# Swapping side chains on a nanobody against a glyoxalase-like protein

The target was a glyoxalase-like domain protein from Planctomycetota. Its binding site spread across several strands and neighboring loops, mixing charged side chains with small hydrophobic patches and taking in the C-terminal tail.

Target sequence: MKLHHIGVPVKEKMPDMMNFEPIKCWATDPETTPGRVEYLFFEPGSPITEPVTSVPHLAYRVDNFQEAIQGKQCVVGPMEVVPGLWIGFFWEDGNLIEYHEVPKA

Starting nanobody: QVQLVESGGGLVQAGGSLRLSCAASGSSTKFYFMGWYRQAPGKQREVVATSIEDTYKNYADSVKGRFTISRDNDKNTVDLQMNNLKPEDTADYYCRAETRRSGDDYEDYWGQGTQVTVSS

Co-folded model of the target and the binder:
Amino acid sequence: MKLHHIGVPVKEKMPDMMNFEPIKCWATDPETTPGRVEYLFFEPGSPITEPVTSVPHLAYRVDNFQEAIQGKQCVVGPMEVVPGLWIGFFWEDGNLIEYHEVPKA
Amino acid sequence: QVQLVESGGGLVQAGGSLRLSCAASGSSTKFYFMGWYRQAPGKQREVVATSIEDTYKNYADSVKGRFTISRDNDKNTVDLQMNNLKPEDTADYYCRAETRRSGDDYEDYWGQGTQVTVSS
């Protein structure tokens, strides 16, 4: 399980963000930012809530989301953002952690 | 071994159109993600348009309404239709694709790029 990106919430939309409409979120692409950082701006009414909207998180891509989140108490999610893309956020050792699974090929 | 090959770049006048194409050669690998990125001289690479499967497509604000990403699953290609081009669209355009391998392996691939120049 490899660290995919570091999520950093910001209070204002940035010019290089894309709108991820299903979760009312604007985000930069980690492939275009130094340090594998994903800056995130959440619109009012987003299904993504505190603590994710104010606390940086460590995001991991997992091979099987349902297995990976067993025994975790998600503070946000679990949710399927678009078909096949699952995310969930939980606390581990004082860090906010995201697991996500991408669509199967 | 997989190679992504872009085509369709060139010189065009402002207001014109180009269609970029990216084909995966050397494999029948299915990609869950394909996307277009660009880099202008002296600037950071930026995302232009992305497609998760063929069901969720996304665009940078600067190109919404002008550019359209499309995929052909049978040919394993992704295209970028670029309309109403502006001098600010001048850049090297790169194709990127991601696949899941069996097990825990994820692989991503980048093309070598195609140059688009928009003259005023």

In the starting model, the binder's CDR3 loop formed salt bridges with target Glu31, Arg61, Asp63 and Glu101. CDR1 and part of CDR2 lay against the target's tail, Val102 to Ala105, while the rest of CDR2 and the framework covered the surface around target Met18 and Asp29.

Each mutant was made from the best design so far, called the incumbent, and compared with it. All structures and effects described here were computed, with the predicted interface as the basis for comparison, and none was measured.

## Glu98→Tyr

The CDR3 swap Glu98→Tyr was predicted to be severely damaging. Glu98 had formed a salt bridge with target Arg61, and the mutant could not be placed reliably on the target. Tyrosine is bulkier and uncharged, so losing the charge pair was a plausible cause.

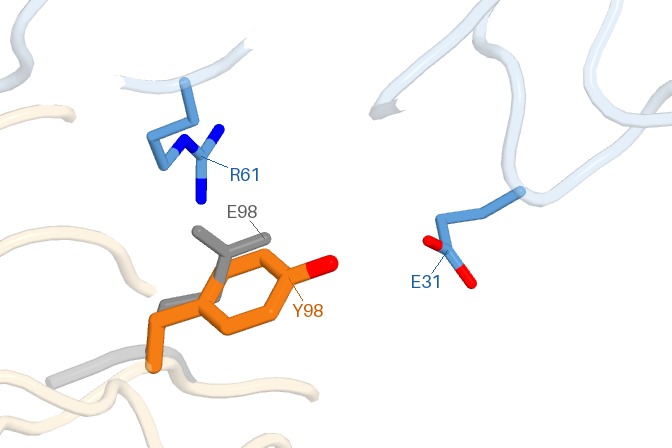
Glu98→Tyr laid onto the earlier pose, with the old side chain in gray, the new one in orange, and target Glu31 and Arg61 in blue. In every panel, a dashed line is a polar contact in that particular model; the text follows the consensus of the predictions, so the two can differ.

## Arg96→Ser

Predicted affinity was far lower with Arg96→Ser, also in CDR3. The arginine had rested against target Glu31 and paired with its charge. No dependable binding arrangement emerged with serine, probably because it offers neither the reach nor the positive charge.

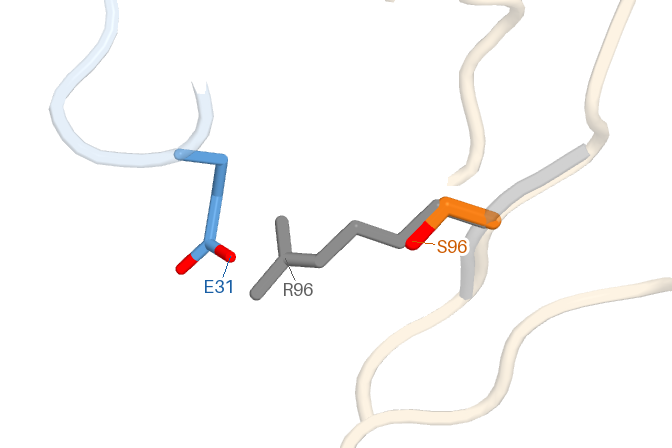
Arg96→Ser laid onto the earlier pose, beside target Glu31.

## Arg100→His

Arg100→His, further along CDR3, was expected to reduce affinity. Arginine had made salt bridges with target Asp63 and Glu101 and hydrogen bonds to the backbones of Asp63 and Val102. The shorter, mostly neutral histidine merely lay against target Pro103, Lys104 and Ala105, apparently a poor exchange. Binder Lys30 and Tyr106 also lost their contacts with the tail.

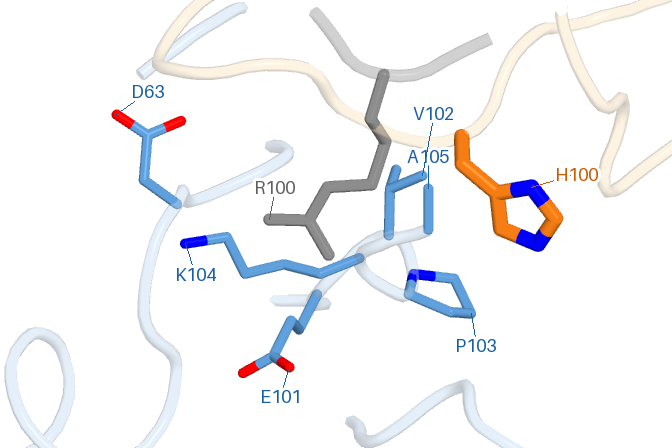
Arg100→His with target Asp63 and Glu101 through Ala105.

## Tyr56→Ala, Arg100→Phe and Gly103→His

Combining Tyr56→Ala in CDR2 with Arg100→Phe and Gly103→His in CDR3 had a strongly negative predicted effect. Tyr56 had covered target Phe20, Pro22 and Val82 and hydrogen-bonded to the Glu21 backbone, while Gly103 had only grazed target Asp63. Phenylalanine cannot reproduce Arg100's polar bonds, but with no trustworthy model of this complex, the blame could not be divided.

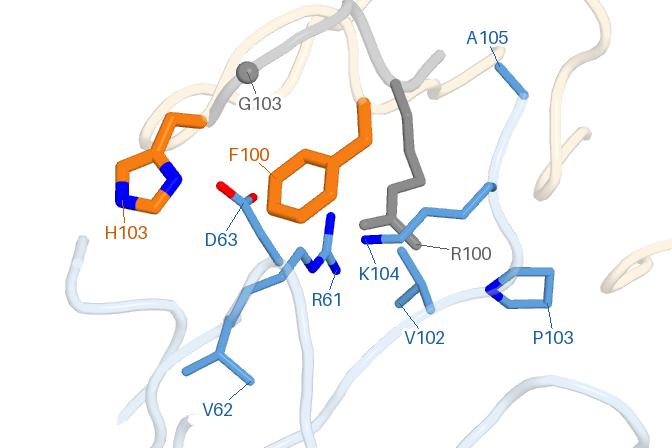
Arg100→Phe and Gly103→His with target Arg61 through Asp63 and Val102 through Ala105.

## Tyr32→Trp, Thr50→Gln and Tyr56→Glu

Tyr32→Trp in CDR1, together with Thr50→Gln and Tyr56→Glu in CDR2, was predicted to be neutral. Trp32 stayed against target Val102 and Pro103 but lacked tyrosine's hydrogen bond to Arg61. The longer Gln50 made fuller contact with target Met18, and Glu56 kept only target Pro22.

Binder Asn58 traded its hydrogen bond to the target's Asn19 backbone for contact with Phe20. Gains may have offset losses, and the starting design remained the incumbent.

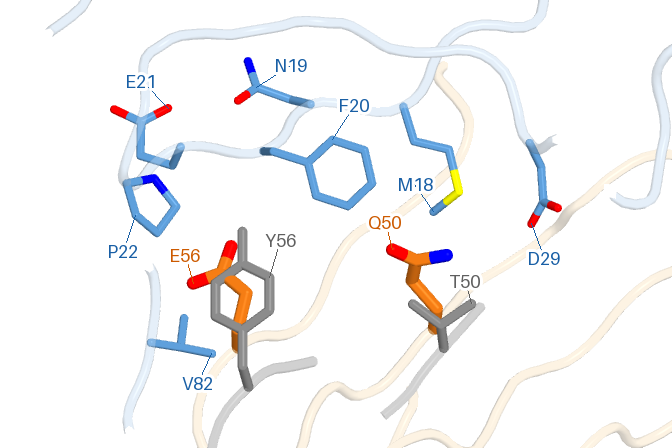
Tyr56→Glu and Thr50→Gln with target Met18 through Pro22, Asp29 and Val82.

## Asp104→Gly

The CDR3 swap Asp104→Gly was expected to enhance affinity. Aspartate had brushed target Asp63, and glycine lightly touched Arg61 through Asp63. Nearby, binder Tyr106 moved from target Val102 to His4, while binder Glu98 came close to the like-charged target Glu31.

Removing an acid beside target Asp63 may have eased repulsion, or glycine's flexibility may have let the loop settle. This mutant became the incumbent.

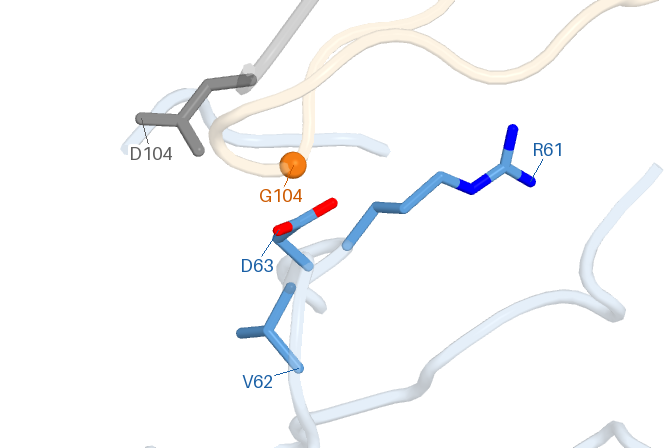
Asp104→Gly with target Arg61, Val62 and Asp63, the old binder laid onto the new pose.

## Glu53→Leu and Asp108→Ser

Glu53→Leu in CDR2 and Asp108→Ser in CDR3 were jointly predicted to be advantageous. Leucine kept glutamate's contact with target Pro103 and added Ala105, both nonpolar partners suited to a greasy side chain. Asp108 had sat near the negative charge of target Glu31, whereas serine made no lasting contact. Binder Tyr106 also reached target Lys2.

Better packing, less repulsion or both could explain the gain. Both swaps were carried forward.

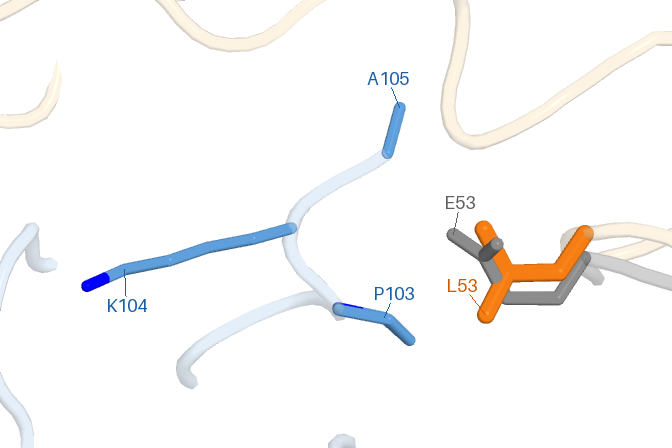
Glu53→Leu with target Pro103, Lys104 and Ala105.

## Thr29→Ser and Tyr106→Trp

With Thr29→Ser in CDR1 and Tyr106→Trp in CDR3, predicted affinity was lower. Position 29 had no persistent target contact in either form. Tyr106 had lain against target Lys2, His4 and Arg61, but in this mutant tryptophan retained only Arg61. That lost packing may have mattered, although the effects of the swaps were not separated.

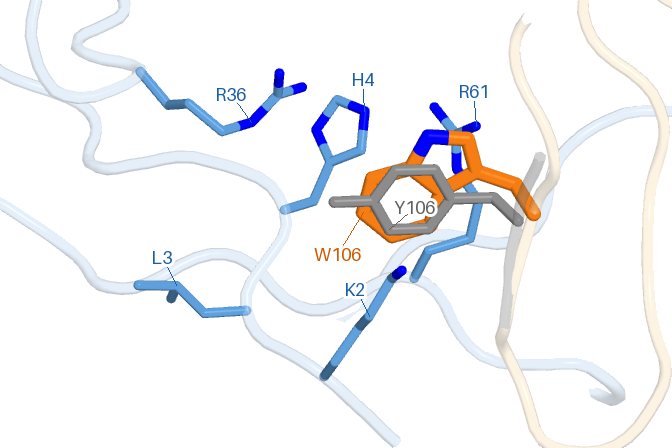
Tyr106→Trp with target Lys2, Leu3, His4, Arg36 and Arg61.

## Asp54→Pro and Tyr106→Trp

Pairing Asp54→Pro in CDR2 with Tyr106→Trp was predicted to be highly deleterious. The nanobody sat differently on the target. Position 54, previously without a steady partner, now met target Met18 and Ala27 through Asp29, while Trp106 lay on target Val82 and Pro83, away from tyrosine's patch. Proline restricts the backbone and might have disturbed CDR2, but it was never tested alone.

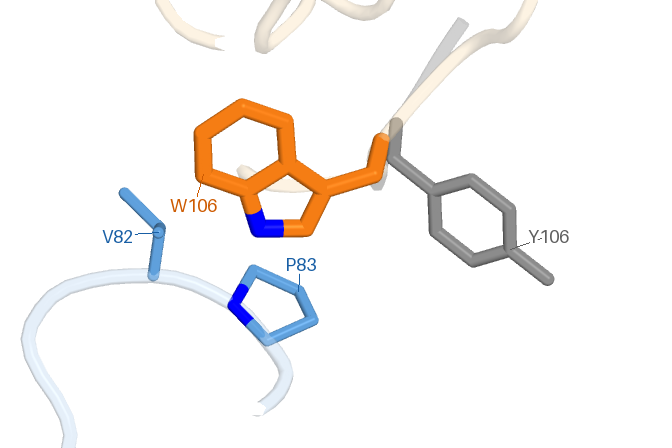
Tyr106→Trp with target Val82 and Pro83, the old binder laid onto the new pose.

## Lys30→Ser, Ser102→Gly and Tyr106→Trp

The predicted effect of Lys30→Ser in CDR1, with Ser102→Gly and Tyr106→Trp in CDR3, was positive. Ser30 still touched target Ala105, Gly102 still skimmed target Asp63, and this time Trp106 preserved the contacts with target Lys2, His4 and Arg61. Binder Trp110 lost contact with target Glu31.

These contacts did not explain the gain, though tryptophan's fit at 106 seemed to depend on the accompanying swaps. All three changes entered the incumbent.

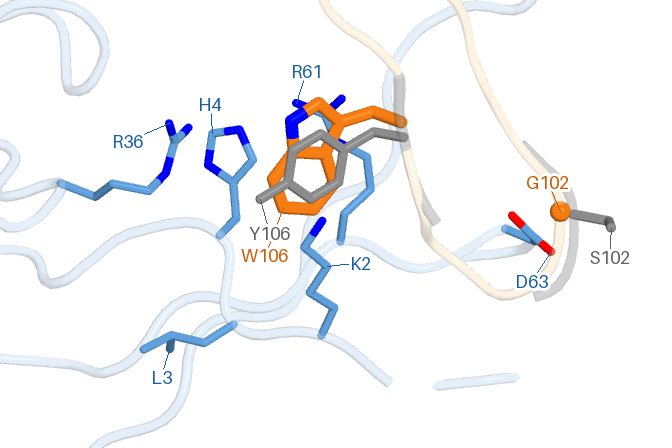
Tyr106→Trp and Ser102→Gly with target Lys2 through His4, Arg36, Arg61 and Asp63.

## Leu53→Ser, Glu98→Met and Gly103→Ala

Leu53→Ser in CDR2, plus Glu98→Met and Gly103→Ala in CDR3, was expected to reduce affinity sharply. No convincing complex was predicted. In the incumbent, Leu53 covered target Pro103 and Ala105, Glu98 paired with target Arg61, and the Gly103 backbone hydrogen-bonded to target Asp63. The result echoed the earlier loss of charge at position 98, but any of these swaps could have contributed.

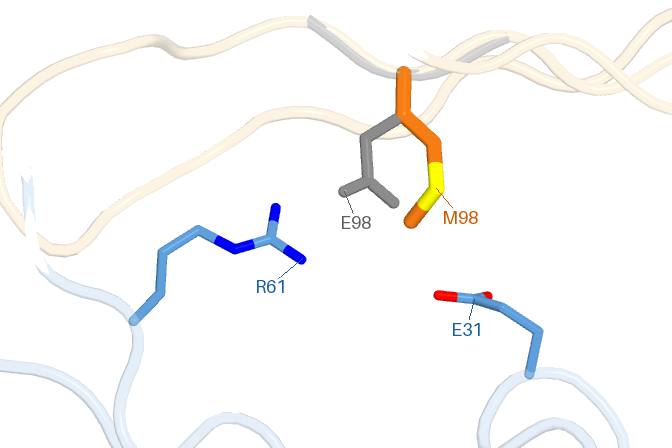
Glu98→Met laid onto the earlier pose, with target Glu31 and Arg61.

## Arg96→Tyr

On its own, Arg96→Tyr in CDR3 was predicted to be very damaging. The binder's placement again became uncertain without the salt bridge to target Glu31. A large neutral residue had now fared much like a small one, suggesting that bulk could not substitute for charge here.

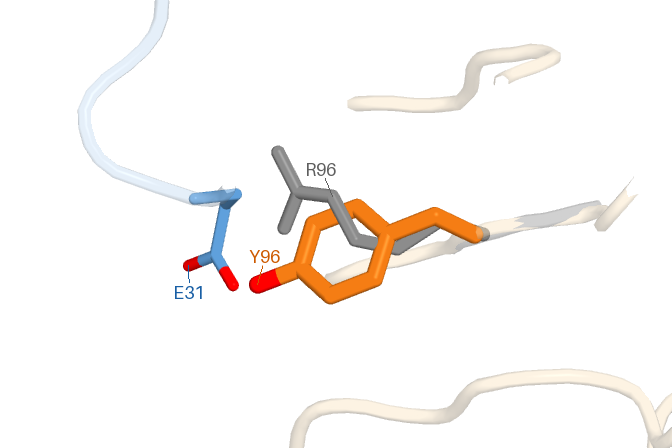
Arg96→Tyr laid onto the earlier pose, next to target Glu31.

## Tyr59→Arg

Tyr59→Arg in CDR2 was predicted to be tolerated, with essentially no change. Both side chains made only glancing contact with target Met18. The salt bridge between binder Asp61 and target Lys13 disappeared, hinting that this framework contact contributed little. The swap was not kept.

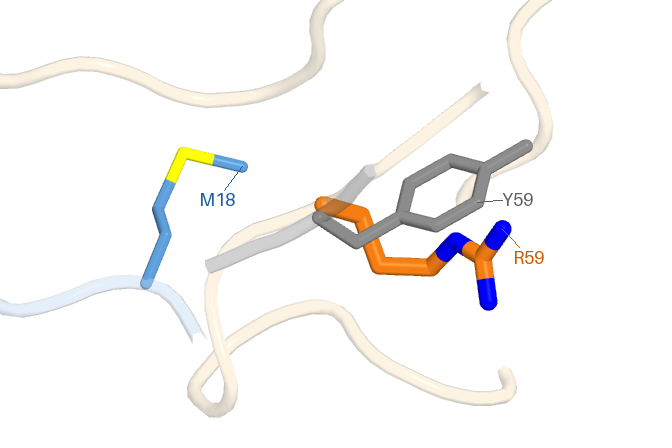
Tyr59→Arg beside target Met18.

## Thr50→Tyr, Leu53→Tyr and Arg96→Lys

Predicted affinity was lower for the mutant carrying Thr50→Tyr and Leu53→Tyr in CDR2 and Arg96→Lys in CDR3. Locally, little seemed amiss. Tyr50 stayed on target Met18, Lys96 preserved the salt bridge to target Glu31, and Tyr53 added contact with target Lys104 and a hydrogen bond to the Ala105 backbone.

Elsewhere, binder Arg100 switched its salt bridge from target Glu101 to Asp63, binder Tyr32 lost target Pro103, and binder Trp110 regained target Glu31. A disturbed fit along the tail may have outweighed the additions.

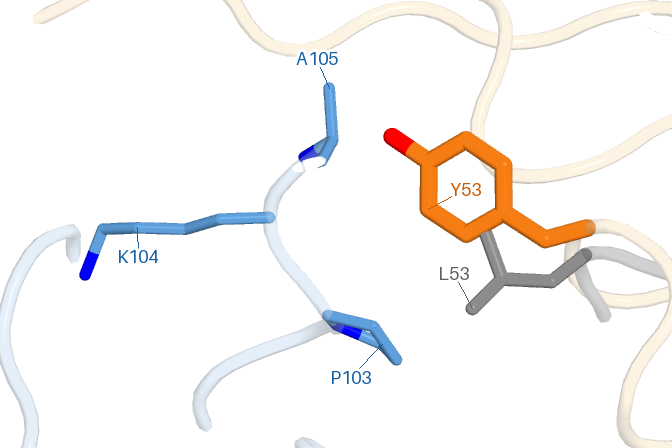
Leu53→Tyr with target Pro103, Lys104 and Ala105.

## Ser30→Arg, Phe31→Asn and Arg101→Thr

Ser30→Arg and Phe31→Asn in CDR1, with Arg101→Thr in CDR3, were predicted to be strongly deleterious. The mutant had no well-defined position on the target. Ser30 had rested on target Ala105, while Phe31 and Arg101 had only skirted target Ala105 and Asp63, respectively. Such modest contacts did not account for so large a loss, leaving altered loop shape as one possibility.

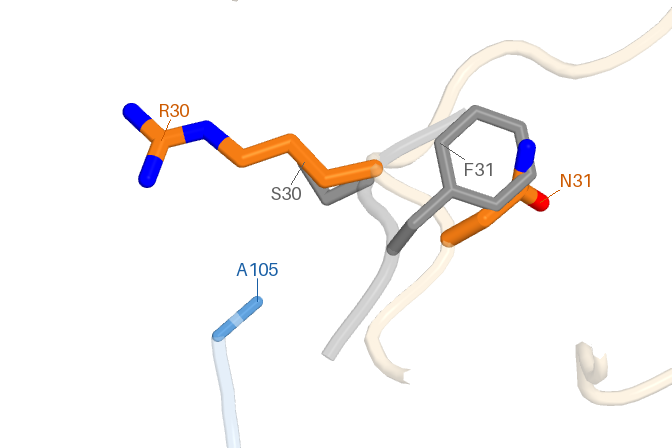
Ser30→Arg and Phe31→Asn with target Ala105.

## Tyr32→Arg and Tyr56→Thr

Tyr32→Arg in CDR1 and Tyr56→Thr in CDR2 had a large negative predicted effect. Arg32 kept target Val102 but lost Pro103 and the hydrogen bond to Arg61, and it brought a positive charge against target Lys104. The small Thr56 gave up target Phe20 and Pro22 and scarcely reached Val82. Binder Arg100 also lost its bonds to target Glu101 and the Val102 backbone.

The earlier mutant containing Trp32 and Glu56 had been predicted to be neutral, so charge repulsion and the disruption of Arg100 seemed likelier causes than the absence of tyrosine itself.

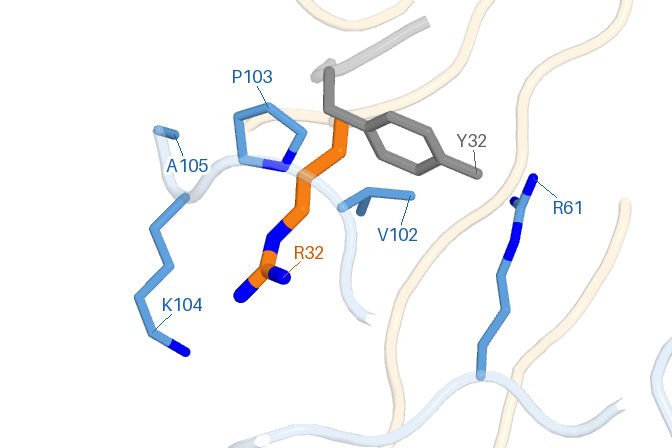
Tyr32→Arg with target Arg61 and Val102 through Ala105.

## The final design

The best design was the incumbent carrying Lys30→Ser, Glu53→Leu, Ser102→Gly, Asp104→Gly, Tyr106→Trp and Asp108→Ser. Its predicted affinity was far higher than the starting nanobody's, and its interface was modelled with confidence.

Final sequence: QVQLVESGGGLVQAGGSLRLSCAASGSSTSFYFMGWYRQAPGKQREVVATSILDTYKNYADSVKGRFTISRDNDKNTVDLQMNNLKPEDTADYYCRAETRRGGGDWESYWGQGTQVTVSS

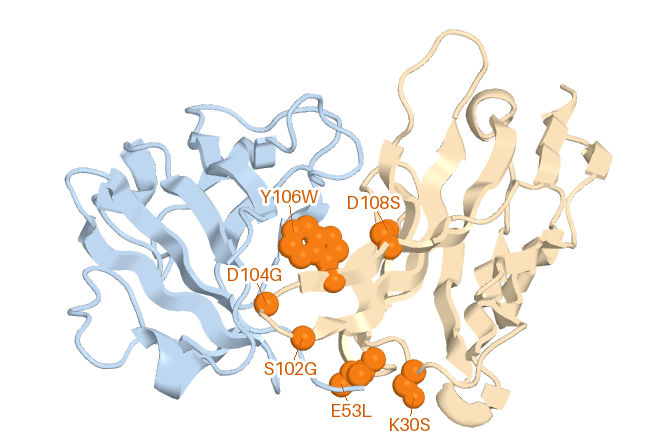
The whole final complex, with the target in pale blue, the binder in pale orange and the side chains that differ from the start as orange spheres.

## What this target wants from a binder

Above all, the predictions favored matched charges in CDR3: arginine at 96 for target Glu31, glutamate at 98 for target Arg61, and arginine at 100 for target Glu101 and the nearby backbone. Every mutant that altered one of these had lower predicted affinity, including the combination in which lysine preserved the salt bridge at 96.

Around that core, they favored aromatic or nonpolar packing. This meant a ring at binder position 32 against target Val102 and Pro103, leucine at 53 against target Pro103 and Ala105, and a ring at 106 spanning target Lys2, His4 and Arg61. Binder Tyr56 covered target Phe20, Pro22 and Val82, though it was replaceable in one combination. These preferences were less certain because they came from combined swaps.

Small, uncharged residues were favored near the target's acids. In the final model, the backbones of binder Gly103 and Gly104 hydrogen-bonded to target Asp63, and Ser108 replaced an acid near target Glu31. The predictions argued against removing the core charges and, more tentatively, against proline at binder position 54 or a positive charge at 32, beside target Lys104.